Q: What surface does this minibinder cover on its target, an isocitrate/isopropylmalate family dehydrogenase from Streptomyces?

Target sequence: NTKVDKSGTFTVTFTPDDGSEPQVHDVVKIPEDGGVIMGMYNFRKSIQDFARSSFNFALQQNYPVFLSTKNTILKGYDGMFKDEFERIFTEEYREQFDAKGLTYEHRLIDDMVASCLKWEGGYVWACKNYDGDVQSDTVA

Starting binder: GIHIMLFSSKDVIFIAAIPNNIKTEEQRKKAVFLLLKIMRELSKIPFEEAKSIEIDGKERILVREGDELKVVIDGLEFRIRRL

Modelled complex:
């Protein structure tokens, strides 16, 4: 977390190890009252390991898989989860799932929570970190 | 039915189940959101050393049963293990 007490611009710079030109992105303008920003990161390998673990576990349980993301809002970060899950499912697991009558679906986190309220179980919910912050109304 | 969550935080994957004795939609909503909070807090500490977490401003005691951690909040029992 980074907290500031005055106006300004937060930027992010990625500097490649191969010496090519850095990528600079203006993230957000902070108004005069200040603000706070939190960085999120992940690695493609970790996402791939999560996907394979989710699919392997689901095959053992004989349950379908649902991945939840906020990829419409967090397109880069959550998009990699969505894309890697879909690719790995299609390339490595689809035949095994089809043989067992099992499915894989991606859902936006709000849709997934709504479904969990109605469903009677019998599924594996692949849930990434940071989805819990969307549920600020859980106290109500 | 049993709701099984696999929760990923960095290089660690947790498996959690929500109790299947929940009768009302309001209790299911509470259980789902509590589980999300529990998993985020557990992801911040070494699983093998976890003894308590703070949920909604209160310290919640974790009971270790074999390779699982158990926590009870408002009568809802959650069981978590590391994959």
């Amino acid at each position: 977390n980074t907290k500031v007490d005055k106006s300004g611009t937060f930027t992010v710079t990625f500097t490649p190890d191969d010496g090519s030109e850095p990528q600079v992105h203006d993230v957000v303008k902070i108004p005069e009252d200040g603000g706070v920003i939190m960085g999120m990161y992940n690695f493609r390998k970790s996402i791939q390991d999560f996907a394979r673990s989710s699919f392997n576990f689901a095959l053992q349980q004989n349950y379908p898989v649902f991945l939840s993301t906020k990829n419409t809002i967090l397109k880069g970060y959550d998009g990699m989860f969505k894309d890697e899950f879909e690719r790995i499912f299609t390339e490595e697991y689809r035949e095994q799932f089809d043989a067992k009558g099992l499915t894989y679906e991606h859902r936006l986190i709000d849709d997934m929570v709504a479904s969990c309220l109605k469903w009677e179980g019998g599924y594996v919910w692949a849930c990434k970190n940071y989805d819990g912050d969307v549920q600020s109304d859980t106290v109500a | 039915g049993i709701h099984i969550m696999l929760f990923s935080s960095k290089d660690v994957i947790f498996i959690a189940a929500i109790p299947n004795n929940i009768k009302t939609e309001e209790q299911r909503k509470k259980a789902v959101f509590l589980l999300l909070k529990i998993m985020r807090e557990l992801s911040k500490i070494p699983f093998e050393e976890a003894k308590s977490i703070e949920i909604d401003g209160k310290e919640r005691i974790l009971v270790r049963e074999g390779d699982e951690l158990k926590v009870v909040i408002d009568g809802l029992e959650f069981r978590i293990r590391r994959l």

A: It covers an exposed strand and the helices beside it. The binder's first strand pairs with the target's backbone around Trp125 and Cys127. Its strands face the target's Phe50 and Phe57, and its helix lies over Val113, Leu117 and Trp125. All structures and outcomes here come from computer predictions, with nothing measured in a lab.

Q: Each trial mutates the incumbent, the best binder so far. True or false: with G1M, I13L and F33R, predicted binding falls below the starting design's.

A: True, it falls. Arg33, on the binder's helix, loses phenylalanine's contacts with the target's Val113 and Gln135. Leu13 still touches the target's Phe50, and position 1 switches backbone partner from Glu120 to Gly122. No single mutation can be blamed.

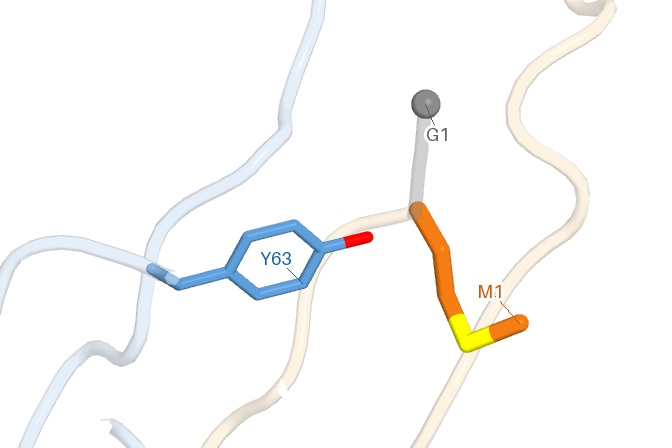
G1M near the target's Tyr63, with the old binder laid onto the new pose; old side chains are gray, new ones orange and target residues blue. Only one of the repeated predictions is pictured each time, with dashes for its possible hydrogen bonds; a bond that most other predictions lack is treated as absent in the text.

Q: In what direction, if any, would F7Y, I13L and L36M move predicted binding?

A: Downward. On the binder's first strand, Tyr7 trades the target's Cys127 and Asn129 for Lys128. Met36 keeps the target's Trp125 and adds Gln135, while Leu13 keeps Phe50. I13L appears in both losses, but never alone.

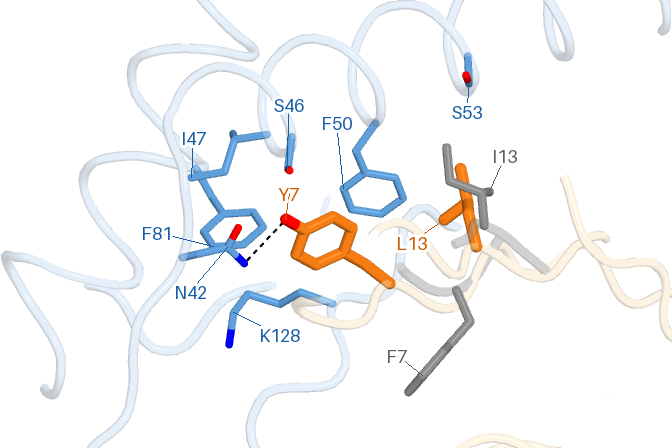
F7Y and I13L with the target's Phe50, Phe81 and Lys128.

Q: Predicted gain, loss or no change from S8Q, F14I and K44R?

A: Gain, and all three carry forward. The binder's Ser8 touches the target's Phe50 and pairs with the backbone of Cys127 and Asn129. Gln8 gives up that pairing but keeps Phe50, reaches Phe81 and hydrogen-bonds to Asn42. A longer side chain with a polar tip plausibly suits this partly aromatic site. Positions 14 and 44 make no steady contact before or after.

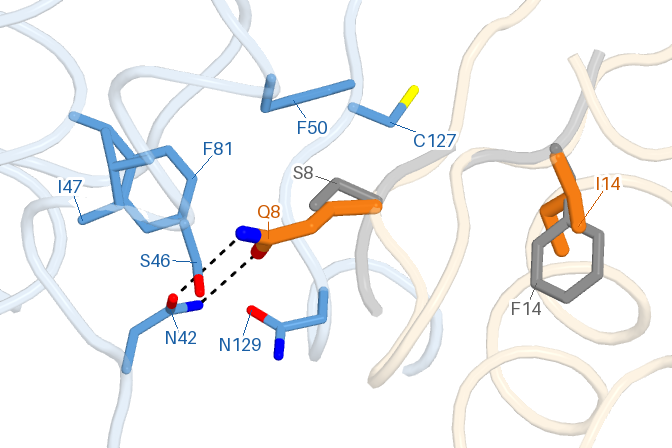
S8Q and F14I with the target's Asn42, Phe50 and Phe81.

Q: Would the F33Y and L36F variant be expected to bind less well than the incumbent?

A: Yes, less well. Tyr33 loses the target's Val113 and Val134. Phe36 keeps Trp125 and adds Cys127, but the binder's Val32 comes off Trp125. The larger ring at 36 may crowd the helix.

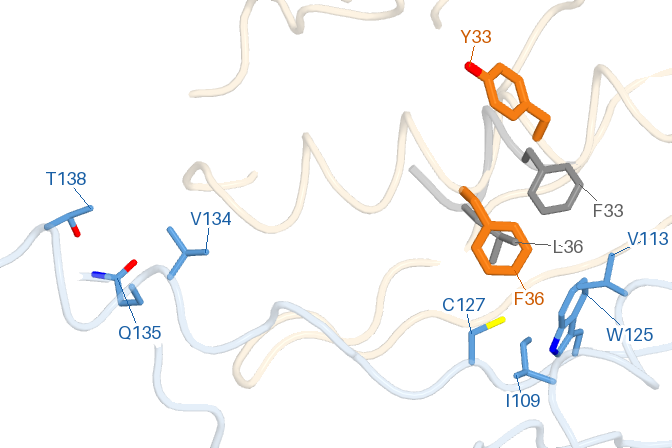
L36F and F33Y with the target's Val113, Trp125 and Cys127.

Q: If the binder carried L6I and V71I, would its modelled binding get stronger?

A: No, it would stay about the same, so the incumbent remains. Ile6 keeps leucine's backbone pairing and its contacts with the target's Phe57 and Val124, exchanging Ser54 for Phe50. Either branched hydrocarbon seems to suit this hydrophobic patch. Position 71 has no steady contact either way.

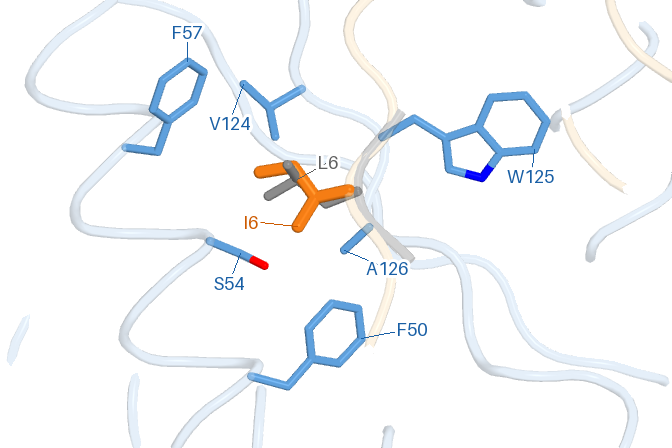
L6I with the target's Phe50, Phe57 and Val124.

Q: True or false: with I2P and H3I, the binder is predicted to bind less well than the incumbent.

A: False; it is predicted to bind better, and both mutations stay. Pro2 rests against the target's Tyr63, replacing a backbone hydrogen bond, and still pairs with Gly122 and Tyr123. Ile3 gives up histidine's hydrogen bonds and lies against the target's Cys116 and Tyr123. Proline may stiffen the strand's entrance, and isoleucine favors strands, but their contributions cannot be separated.

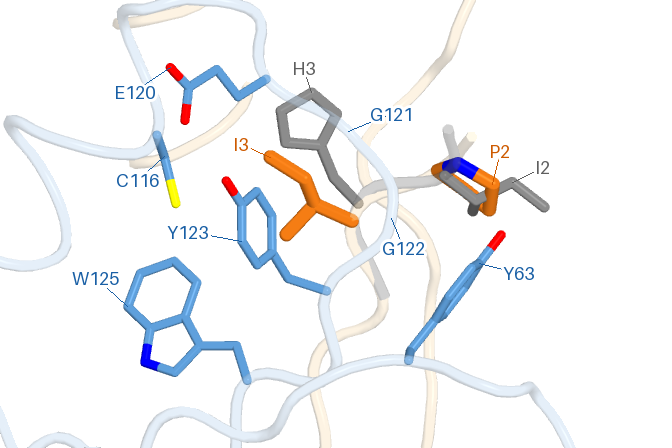
H3I and I2P with the target's Tyr63, Cys116 and Tyr123.

Q: Which way, if any, would K29S and V32N move computed binding?

A: Sharply downward. On the binder's helix, Asn32 touches the target's Cys116 but loses valine's contacts with Val113 and Trp125. Ser29 keeps Leu117 but loses Val139. A polar amide probably fits this greasy surface poorly, though shortening the lysine may also matter.

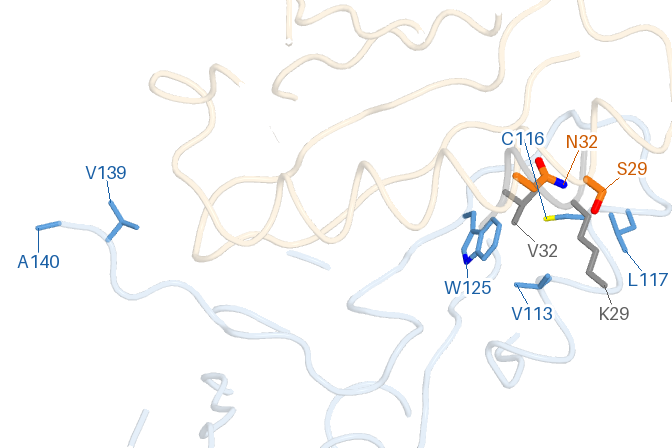
V32N and K29S with the target's Val113, Leu117 and Trp125.

Q: Gain, loss or no change in the prediction for V32I and R40M?

A: No real change, so neither is kept. Ile32 preserves contact with the target's Val113 and Trp125 and adds Cys116, consistent with a hydrophobic preference here. Arg40 leans on the target's Gly132, whereas Met40 only grazes that region.

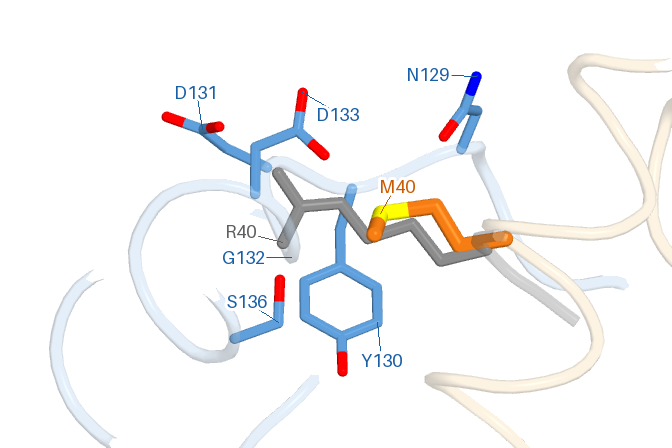
R40M with the target's Asp131, Gly132 and Asp133.

Q: Would F7Y with Q8Y be predicted to bind less well than the incumbent?

A: No, about as well, and the incumbent stays. Tyr8 keeps glutamine's hydrogen bond to the target's Asn42, contacts Phe50 and Phe81, and restores backbone pairing with Cys127 and Asn129. It too offers a long body with a polar tip. This time Tyr7 retains phenylalanine's contacts with Cys127 and Asn129.

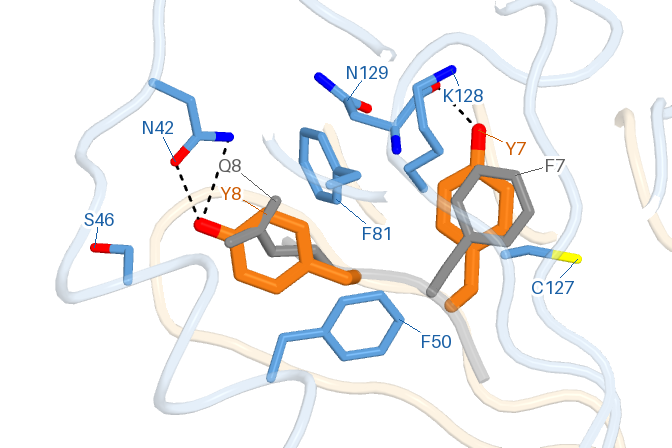
Q8Y and F7Y with the target's Asn42, Phe50 and Asn129.

Q: With I3Y, R28Y and L36R, would predicted binding get stronger?

A: No, it would weaken greatly. The variant cannot be placed reliably, so its contacts are unknown. In the incumbent, Ile3 touches the target's Cys116 and Tyr123, Arg28 hydrogen-bonds to the Cys116 backbone, and Leu36 sits on Trp125. Added bulk or a buried charge could disturb these sites.

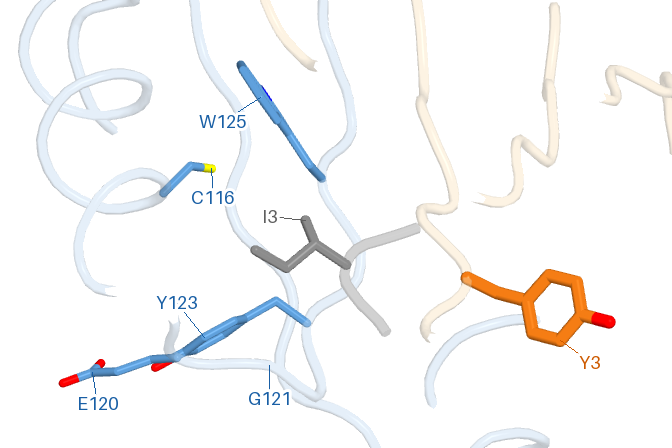
I3Y near the target's Cys116 and Tyr123, with the variant laid onto the earlier design's pose.

Q: True or false: Q8D, E25L and R28F leave modelled binding below the incumbent's.

A: True, far below. Asp8 keeps the target's Phe50 but loses the hydrogen bonds to Asn42 and Ser46, perhaps because it is too short. Phe28 trades arginine's hydrogen bond to the target's backbone for contact with Val113, Cys116 and Trp125. Leu25 settles on Val113 and Leu117, where glutamate only brushes Leu117. The added hydrophobic contact does not appear to compensate.

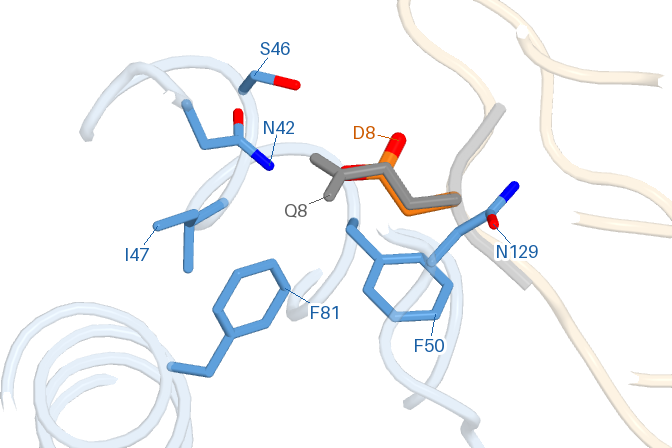
Q8D with the target's Asn42, Ser46 and Phe50.

Q: In what direction would K23F and F33S shift predicted binding, if at all?

A: It stays about level, and neither is adopted. Ser33 loses phenylalanine's contacts with the target's Val113, Val134, Gln135 and Val139, while loop position 23 has no steady contact either way. The ring therefore looks dispensable, and losing its contacts probably does not explain the earlier setbacks involving Arg33 and Tyr33.

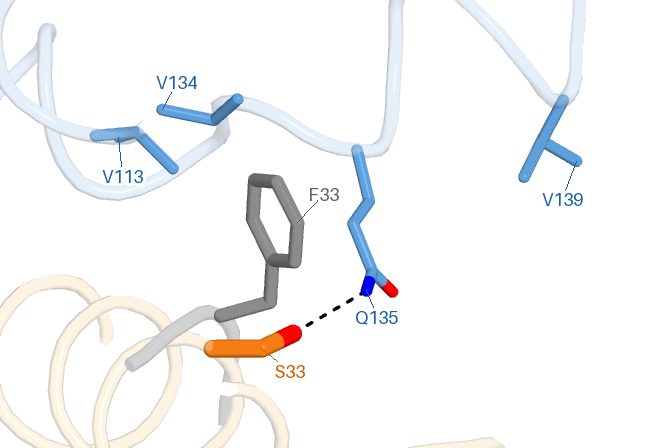
F33S with the target's Val113, Val134, Gln135 and Val139.

Q: Is the predicted result of M5F and K37A a gain, a loss or no change?

A: A loss. On the binder's first strand, Phe5 keeps methionine's contact with the target's Trp125 and adds Cys127. Ala37 loses only lysine's glancing contacts around the target's Asp133. These contacts do not explain the drop.

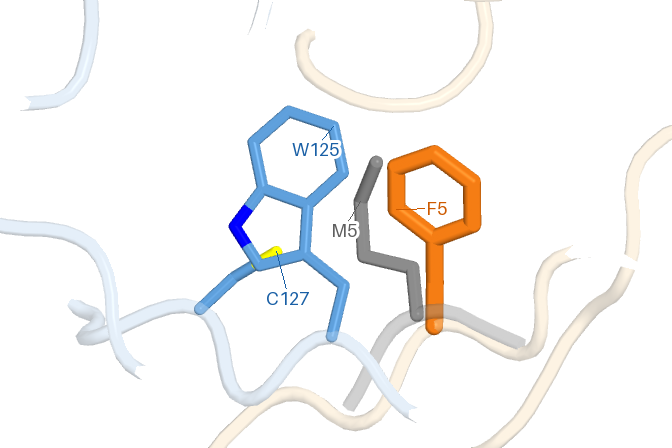
M5F with the target's Trp125 and Cys127.

Q: Would the I13E and A16E variant be expected to bind less well than the incumbent?

A: No, better, and it becomes the incumbent. Glu13 leaves the target's Phe50, which the binder's Ile14 now touches. Glu16, where alanine has no steady contact, takes over Phe57 from the binder's Ile15. The second strand seems to shift which residues face the target, so the gain may reflect rearrangement more than charge.

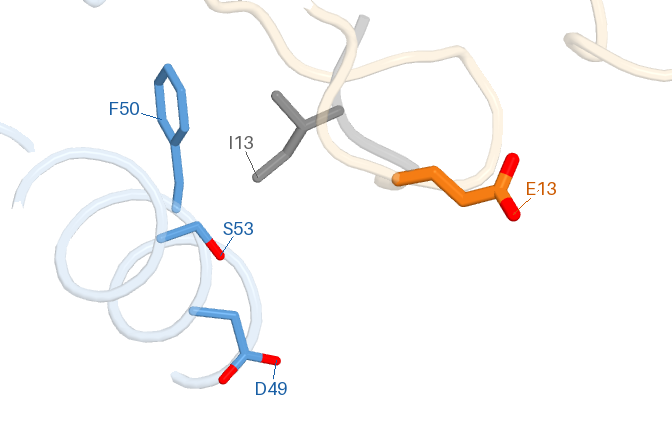
I13E with the target's Asp49, Phe50 and Ser53.

Q: If the binder carried G1K, L6N and Q8L, would computed binding strengthen?

A: No, it would weaken severely. Asn6 keeps the backbone pairing and hydrogen-bonds to the target's Ser53 and Ser54, but loses Phe57 and Val124. Leu8 keeps Phe50 and Phe81 but cannot hydrogen-bond to Asn42. Lys1 touches the target's Gly121 and Gly122 without glycine's backbone bond. Swapping polar and nonpolar character at 6 and 8 plausibly mismatches both sites.

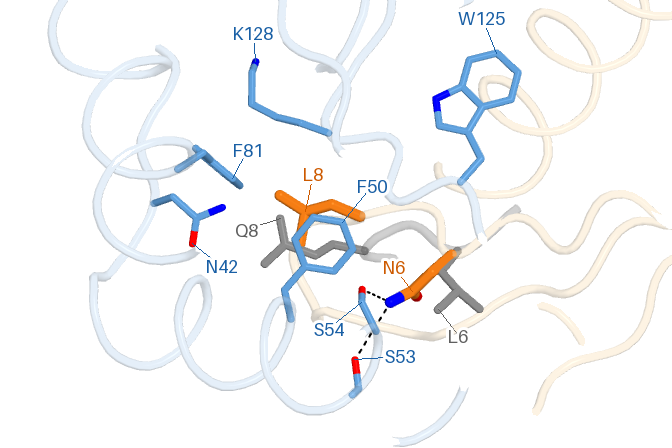
L6N and Q8L with the target's Asn42, Phe50, Ser53 and Ser54.

Q: True or false: I14V with R28I is predicted to bind less well than the incumbent.

A: True, much less well, and the pose shifts. The smaller Val14 loses the target's Phe50 and Ser53. Ile28 touches Val113, Cys116 and Leu117 but cannot reproduce arginine's hydrogen bonds to the target's backbone at Cys116, Leu117 and Trp119. Arginine probably anchors the binder at the end of that target helix, though it is never replaced alone.

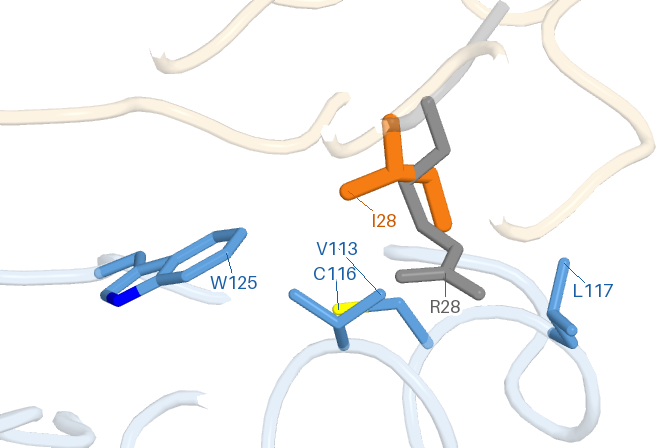
R28I with the target's Val113, Cys116 and Leu117, the old binder laid onto the new pose.

Q: Which design is best overall?

A: The one carrying I2P, H3I, S8Q, I13E, F14I, A16E and K44R. Its predicted binding is far better than the starting design's, with a confidently modelled interface.

Final binder: GPIIMLFQSKDVEIIEAIPNNIKTEEQRKKAVFLLLKIMRELSRIPFEEAKSIEIDGKERILVREGDELKVVIDGLEFRIRRL

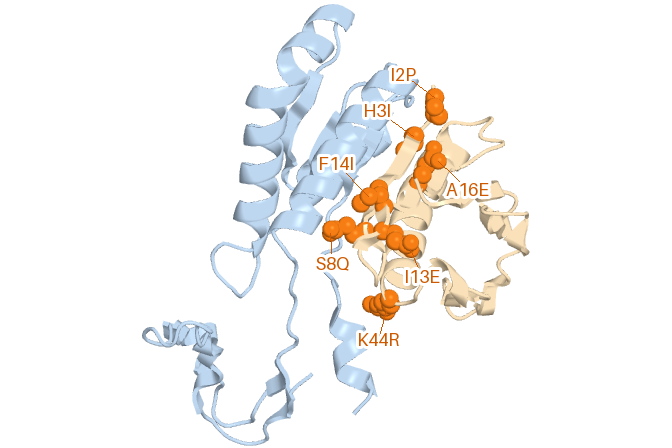
The final complex, with the target pale blue, the binder pale orange and side chains that differ from the start as orange spheres.

Q: What does this target want from a binder?

A: The predictions favor a strand paired along the target's Gly122 to Cys127, with Pro2 and Ile3 at its entrance, Ile4 and Met5 in place, and leucine or isoleucine at 6 against Phe57 and Val124. Binder position 8 suits a long side chain that can hydrogen-bond to the target's Asn42, such as glutamine or tyrosine. On the second strand, Ile14 and Glu16 cover the target's Phe50 and Phe57.

On the binder's helix, they favor Arg28 against the target's backbone, valine or isoleucine at 32, and Leu36 on the target's Trp125, while Phe33 appears optional. They argue against asparagine at 6 or 32, aspartate or leucine at 8, and replacing Arg28 or Leu36, even when the replacement adds contacts. Because every trial combines mutations, each preference remains an inference.